# An antibody Fv against the strands and loops of SETMAR

The binder covers a stretch of β-sheet and its adjoining loops, a surface that mixes hydrophobic, polar and charged side chains. The target is histone-lysine N-methyltransferase SETMAR from Araneoidea, and the sequence may represent just one domain.

Target sequence: MRHMFYFFTAPIAPEKRLLLSVNSTALNINLNSWHNGGCPICFFVIQYRPNRQQEWTLVSNNVIPEQNNITITDLSPGSWYSLLITARNDAGSTDAEYKFATLTLSGGNLLLFI

Starting Fv: VH: DVQLQESGPSLVKPSQTLSLTCSVTGDSITSDFWSWIRKFPGNRLEYMGYVMSSGRTKYNPSLKSRISITRDTSKNQYYLDLNSVTTEDTATYYCANRHPFYWGQGTLVTVSA VL: DIVLTQSPATLSVTPGNSVSLSCRASQSVSTLLHWYQQKSHESPRLLIKYASSRSSGIPSRFRGRGRGTRFRLSINSVETEDFGMYFCQQSFDDPFTFGGGTKLEIK

Structure prediction before any mutation:
Amino acid sequence: MRHMFYFFTAPIAPEKRLLLSVNSTALNINLNSWHNGGCPICFFVIQYRPNRQQEWTLVSNNVIPEQNNITITDLSPGSWYSLLITARNDAGSTDAEYKFATLTLSGGNLLLFI
Amino acid sequence: DVQLQESGPSLVKPSQTLSLTCSVTGDSITSDFWSWIRKFPGNRLEYMGYVMSSGRTKYNPSLKSRISITRDTSKNQYYLDLNSVTTEDTATYYCANRHPFYWGQGTLVTVSA
Amino acid sequence: DIVLTQSPATLSVTPGNSVSLSCRASQSVSTLLHWYQQKSHESPRLLIKYASSRSSGIPSRFRGRGRGTRFRLSINSVETEDFGMYFCQQSFDDPFTFGGGTKLEIK
């Protein structure tokens, strides 16, 4: 019997290039890049911090997949950040951490730094 | 701001169903996760379960099939039903959202013959 | 179930001194660990969400840190209003669970 049980997994984190798009002051997060693991994602928890700080900033208390994209604004140009995303479905939770840098105001191409 | 208010009986007899209502103001119950939490004598807290924005529920396995959490979106209320109670279900019951947790004031429910 | 173990069970402290409360999870909860204060006859009050983010209106003397399985809540220069119960809670995996609590009391 080929369909007696489906083994669902926790959500699967995407590669950074599919997830993130930056400019000098903002980060766009493509929530659709997450693979749901065989069952719908219920919500995301999105936190970020400048590399030199210990405390995380929470983007929103309730981020759901139907929002498709989340934009973080008011970032410092030419600066490194860490991004932590936790995605939850009925099979479990997955956290993934990404590092990114905003572009400089002079147009310096730091977007290629990971 | 979100405000939550519990209502229901303060005394329930063993083997009966404990039924509580949470009235929510300041947010729609379809836009968040809404939960029931109880505190036993002796300061032990138990997360009983929650109803998601989709209407699906998650229950603490320790309560198994005794618990039901439902909602009425037209009244902006959600409900706890706990079946077949015993004196061990005596606790202060709180409604709360999932994150950040806004808590109701709590209602003490005593299960006694 | 993820078990949260809080230590110590009771802390006796003179106002003005600093304390640190511990919460250890039986498995990783990432940063989805929250801290509450509960005074007698009151509802729990959210202090710290997501390991380190203070809730609105919480004084800066409250600081949280940690990720994974080990978390701490620090209270610098304890004030008399800070006495009461402190609980940690995880929201990483179902069922969500609370720690057993730490009672902060006057020495």

All structures and binding effects described here come from computation rather than experiment. Binder residues carry VH or VL, and all others belong to the target. Numbering runs sequentially along each chain and follows no antibody scheme.

Initially, VH meets Phe43, Asn62 and Asp90. VL lies across Val45, Gln47, Leu58, Leu84 and Thr86, and pairs charges with Glu55, Arg88, Asp95 and Glu97. Each mutant is built on and compared with the reference, the best design up to that point.

## CDR-L3 and the Arg88 to Asp95 hairpin

Swapping VH Arg56 to Lys, VH His99 to Thr and VL Phe92 to His is predicted to be beneficial. VH Lys56 keeps the salt bridge to Asp90 and adds packing on Cys42. VH Thr99 hydrogen-bonds to Asn61, which the histidine only grazed. VL His92 gives up packing on Thr86 and Ser93 and a backbone bond to Arg88, but takes over from VL Ser30 in hydrogen-bonding to Asp95. A polar ring plausibly suits this acidic neighbor, although no swap can be credited alone. This mutant becomes the reference.

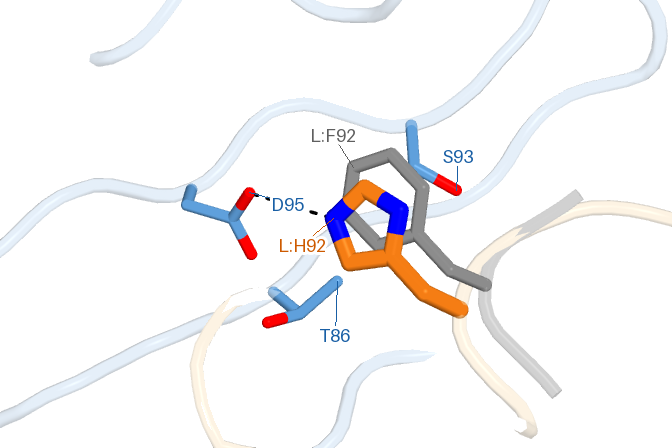
VL Phe92 to His near Thr86, Ser93 and Asp95, with the old side chain in gray, the new one in orange and target residues in blue. These views use one predicted model apiece and draw its polar contacts as dashes; a bond that most other predictions lack is treated as absent in the text.

The combination of VH Phe33 to Leu, VL Ser52 to Arg and VL Asp93 to Leu is expected to reduce affinity sharply. VH Leu33 loses the ring's packing on Phe43 and Asn62. VL Leu93 trades a salt bridge with Arg88 for packing on Ala91 and Gly92, while VL Arg52 comes to rest on Gln47 and Trp56. The binder shifts, and its links from VH Lys56 to Asp90 and VH Thr99 to Asn61 break. The new packing appears to be poor compensation.

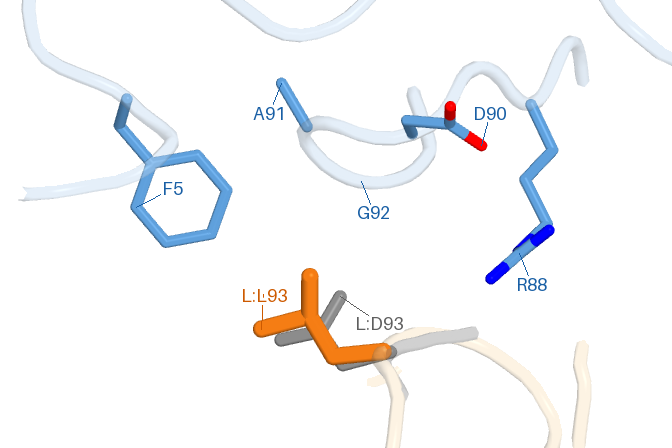
VL Asp93 to Leu near Arg88, Ala91 and Gly92, with the old binder overlaid on the new pose.

On its own, VL Asp93 to Pro is predicted to be deleterious. Proline cannot maintain the salt bridge and scarcely reaches Arg88, and VH contacts with Asn61 and Asn62 also lapse. As with leucine, the missing carboxylate is a likely cost, though proline may also constrain the loop.

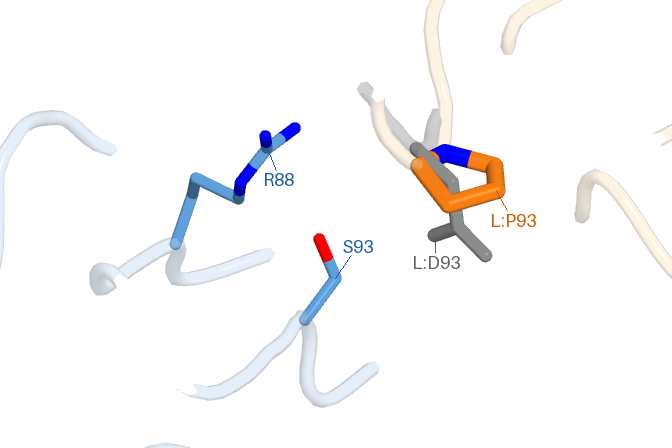
VL Asp93 to Pro beside Arg88 and Ser93.

## The central sheet and its flanking loops

With VH Ser31 to Pro and VL Leu32 to Phe, the Fv is expected to be a much weaker binder. No reliable complex emerges, so explanations rest on the old contacts. VH Ser31 makes a backbone hydrogen bond to Asn62 that proline could disturb. VL Leu32 sits lightly against Val45, Gln47 and Thr86, where a phenyl ring may not fit.

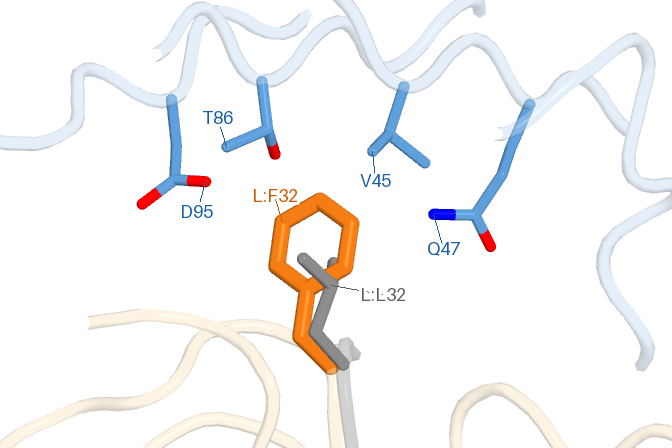
VL Leu32 to Phe, overlaid on the earlier pose, with Val45, Gln47, Thr86 and Asp95.

Pairing VL Thr31 to Ser with VL His92 to Phe is predicted to be strongly deleterious, and the binder's placement becomes uncertain. VL Thr31 bonds to Gln47 and packs on Leu84, and serine keeps its hydroxyl but not its methyl group. Phenylalanine cannot reproduce the histidine's bond to Asp95. Since the starting design accommodates VL Phe92, that reversal alone may not explain the result.

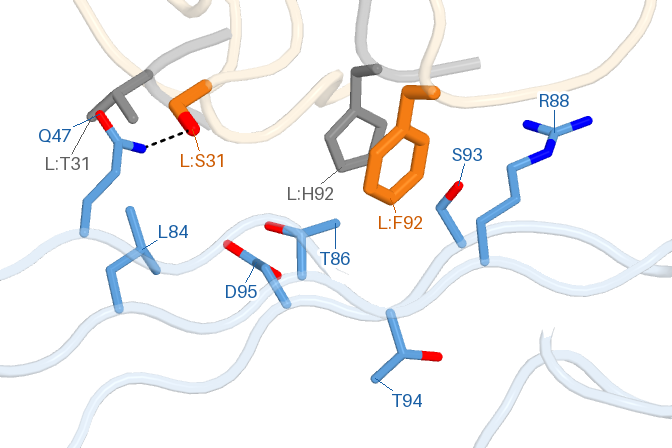
VL Thr31 to Ser and VL His92 to Phe among Gln47, Leu84, Ser93 and Asp95.

A large drop in affinity is expected for VH Asp32 to Ser, VH Tyr50 to Trp and VL Ser52 to Ile. The original residues only brush Asn62, Phe43 and the Gln54 to Trp56 loop, respectively. The mutant has no dependable pose, and these light contacts do not explain why.

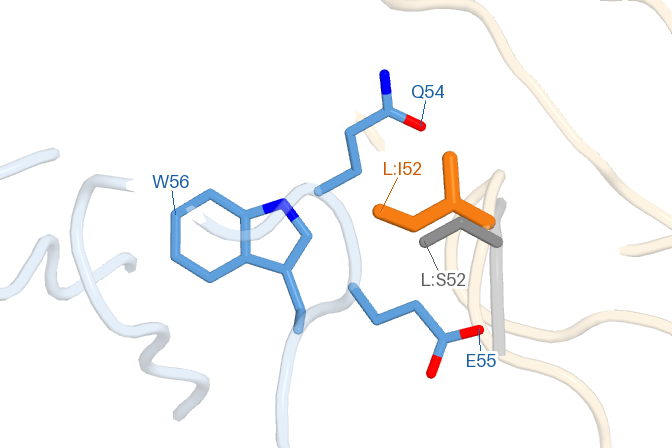
VL Ser52 to Ile beside Gln54, Glu55 and Trp56.

## The patches around Asp90 and Asp95

VH Met52 to Glu together with VL Ser30 to Val is expected to give a far weaker binder. The methionine packs on Cys42, whereas glutamate hardly meets it. VL Val30 packs on Leu84 and Asp95, which serine only skims. Placing a charge at a nonpolar contact may be the cost, but so may placing valine against a carboxylate.

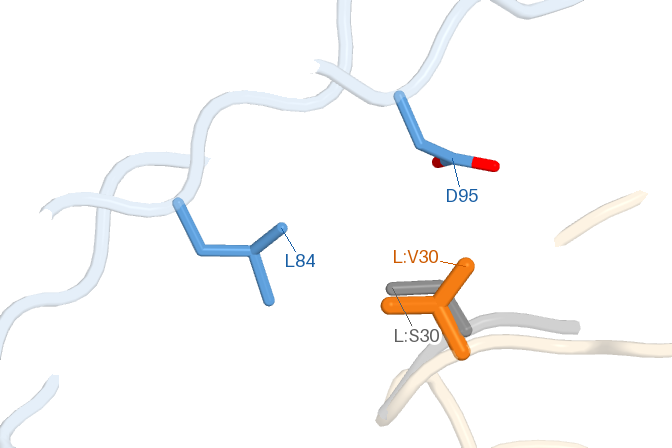
VL Ser30 to Val next to Leu84 and Asp95.

The swap of VH Lys58 to Arg is predicted to be deleterious. Arginine retains the salt bridge to Asp90 and adds packing on it, while VL Ser52 gains contacts with Glu55 and Trp56. The contacts do not account for the decline.

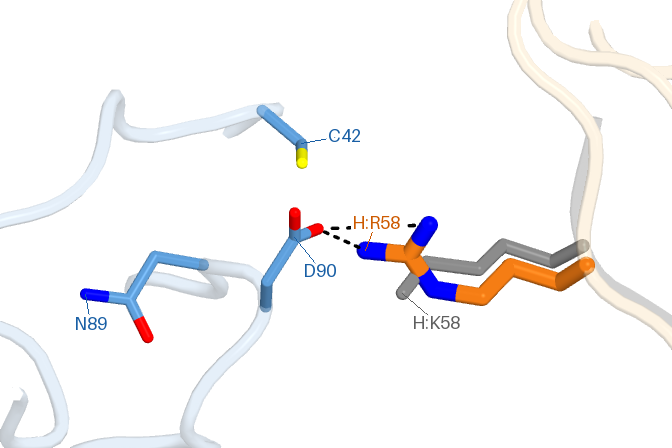
VH Lys58 to Arg near Cys42, Asn89 and Asp90.

VL Ser30 to Asn is expected to enhance affinity. Asparagine packs on Leu84 and Asp95, both nearly beyond the serine's reach. Valine also makes these contacts, but an amide probably suits the half-polar site by filling space while remaining compatible with the carboxylate. The swap is carried into the reference.

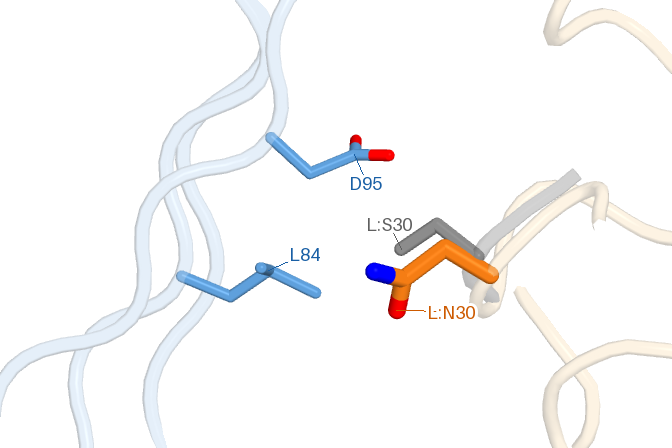
VL Ser30 to Asn against Leu84 and Asp95.

## The heavy and light chain junction

Combining VH Lys58 to Asn, VH Phe101 to Pro and VL Ser53 to Val is predicted to be highly deleterious. The neutral VH Asn58 loses the salt bridge to Asp90, and VH Pro101 loses the ring's packing on Leu58. VL Val53 lacks the hydroxyl that bonded to Glu55 and merely grazes Trp56. Each swap removes an interaction, so any of them could contribute.

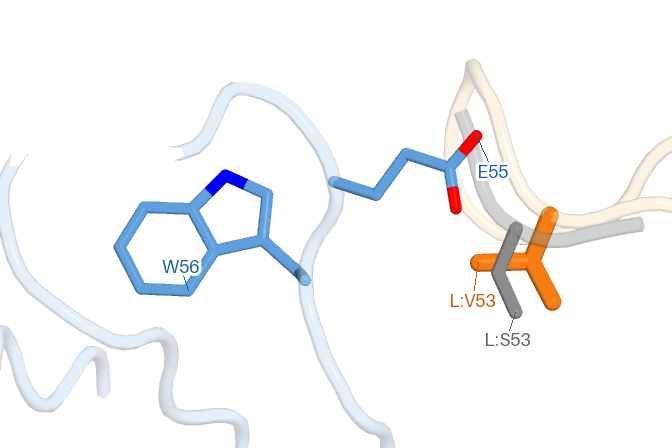
VL Ser53 to Val beside Glu55 and Trp56.

The mutant with VH Thr99 to Ser and VL Phe96 to Glu is expected to be a stronger binder. VL Glu96 forms a salt bridge with Arg88, which phenylalanine scarcely contacted. VH Tyr50 now bonds to Arg88 and packs on Phe43, and VH Phe33 reaches Ile64. These gains seem to outweigh the lost hydrogen bonds from VH position 99 to Asn61 and VH Ser31 to Asn62. The new charge pair is a plausible cause, though it is not tested alone. Both swaps enter the reference.

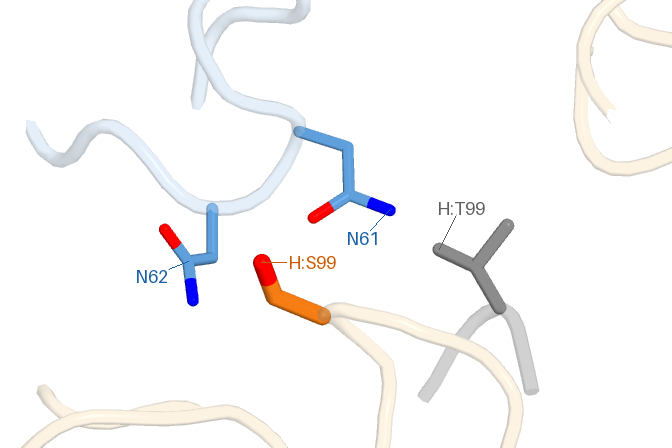
VH Thr99 to Ser near Asn61 and Asn62, with the old binder overlaid on the new pose.

## The Val45 to Ile64 face

Changing VL Tyr50 to Lys, VL His92 to Asp and VL Asp94 to His is expected to reduce affinity greatly, and no trustworthy pose results. VL Tyr50 covers Val45, Gln47 and Leu58 and bonds to Asn61, a role lysine is unlikely to fill. VL Asp92 would face the like charge of Asp95, and VL His94 would forfeit a salt bridge to Arg88.

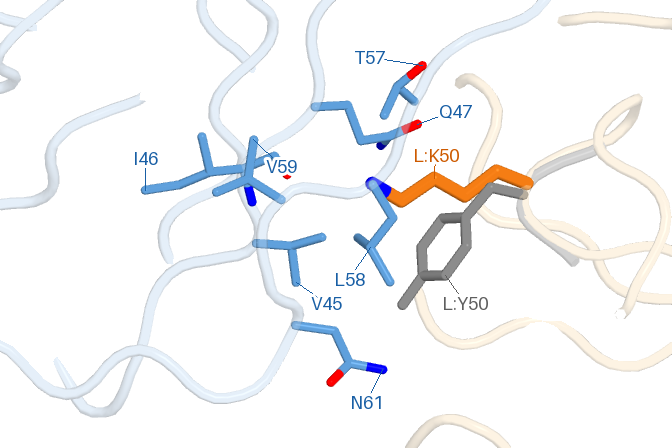
VL Tyr50 to Lys, overlaid on the earlier pose, with Val45, Gln47, Leu58 and Asn61.

VH Asp32 to Pro, VL Leu32 to Phe and VL Tyr50 to Ala are together predicted to be severely deleterious. The complex is again poorly defined. Proline would remove the aspartate's bond to Asn62, alanine would uncover the patch beneath the tyrosine, and phenylalanine might crowd Thr86, where leucine packs. Both mutants containing VL Phe32 fare badly, but neither isolates it.

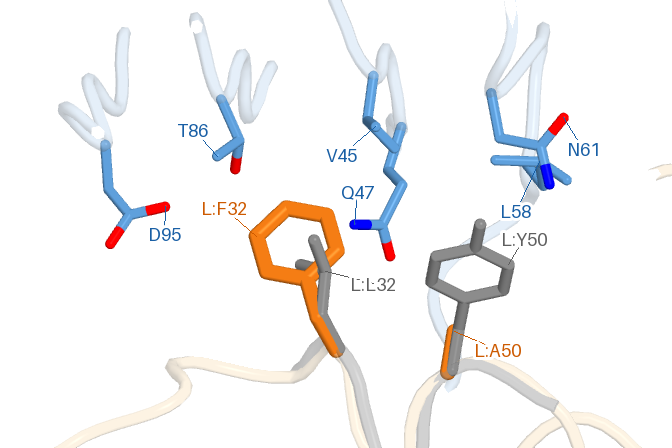
VL Leu32 to Phe and VL Tyr50 to Ala, overlaid on the earlier pose, with Val45, Gln47, Leu58 and Thr86.

The single swap VH Ser53 to Tyr is expected to reduce affinity. Tyrosine packs on Asn62 and Ile64 and bonds to the Asn62 backbone, where serine makes only glancing contact. Across the interface, however, VL Asn30 loses a hydrogen bond to Asp95. The larger ring may gain local contact at the expense of fit elsewhere.

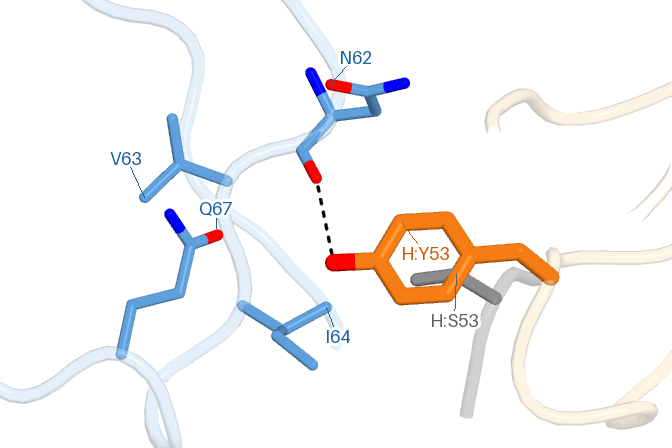
VH Ser53 to Tyr beside Asn62, Val63 and Ile64.

A much weaker binder is expected from VH Asp32 to Gln, VH Ser53 to Lys and VL Thr31 to Pro. The Fv cannot be placed with confidence. VL Thr31 bonds to Gln47 and packs on Trp56, and proline has no hydroxyl to offer. The longer VH side chains may also disturb the Asn62 loop, to which VH Asp32 is hydrogen-bonded.

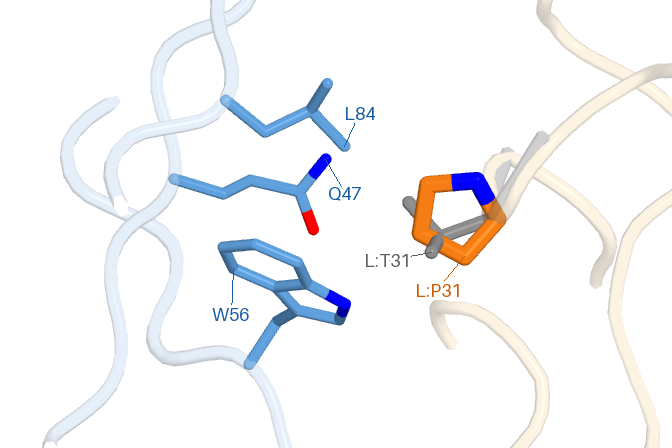
VL Thr31 to Pro near Gln47, Trp56 and Leu84.

## The complete interface

The best design carries VH Arg56 to Lys, VH His99 to Ser, VL Ser30 to Asn, VL Phe92 to His and VL Phe96 to Glu. It is predicted to bind far more strongly than the starting Fv, with a confidently modelled interface.

Final Fv: VH: DVQLQESGPSLVKPSQTLSLTCSVTGDSITSDFWSWIRKFPGNRLEYMGYVMSSGKTKYNPSLKSRISITRDTSKNQYYLDLNSVTTEDTATYYCANRSPFYWGQGTLVTVSA VL: DIVLTQSPATLSVTPGNSVSLSCRASQSVNTLLHWYQQKSHESPRLLIKYASSRSSGIPSRFRGRGRGTRFRLSINSVETEDFGMYFCQQSHDDPETFGGGTKLEIK

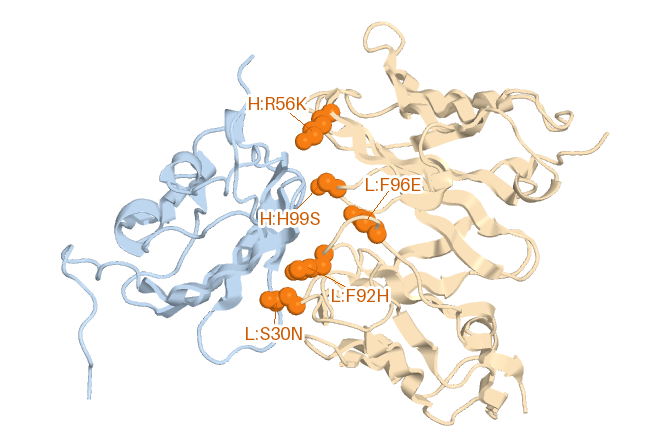
The final complex, with the target in pale blue, the binder in pale orange and side chains that differ from the start as orange spheres.

The predictions favor complementary charge around the hairpin. Arg88 pairs with acids at VL 94 and 96, with VL Asp93 nearby now bonding to Ser93, while Asp90 pairs with lysines at VH 56 and 58. Asp95 suits polar partners that also pack, namely VL Asn30 and VL His92. On the sheet, the favored design keeps VH Phe33, VH Tyr50 and VH Met52 over the Cys42 and Phe43 patch, VL Tyr50 over Val45 and Leu58, and VL Leu32 on Thr86. Short hydrogen-bonding side chains at VH 32, VL 31 and VL 53 serve Asn62, Gln47 and Glu55.

The predictions disfavor proline at VL 93, arginine at VH 58 and tyrosine at VH 53. With less certainty, because those swaps come in groups, they also argue against other prolines in the contact loops, extra bulk at VL 32, and removing aromatic packing or salt bridges. Added contact alone does not reliably improve predicted affinity.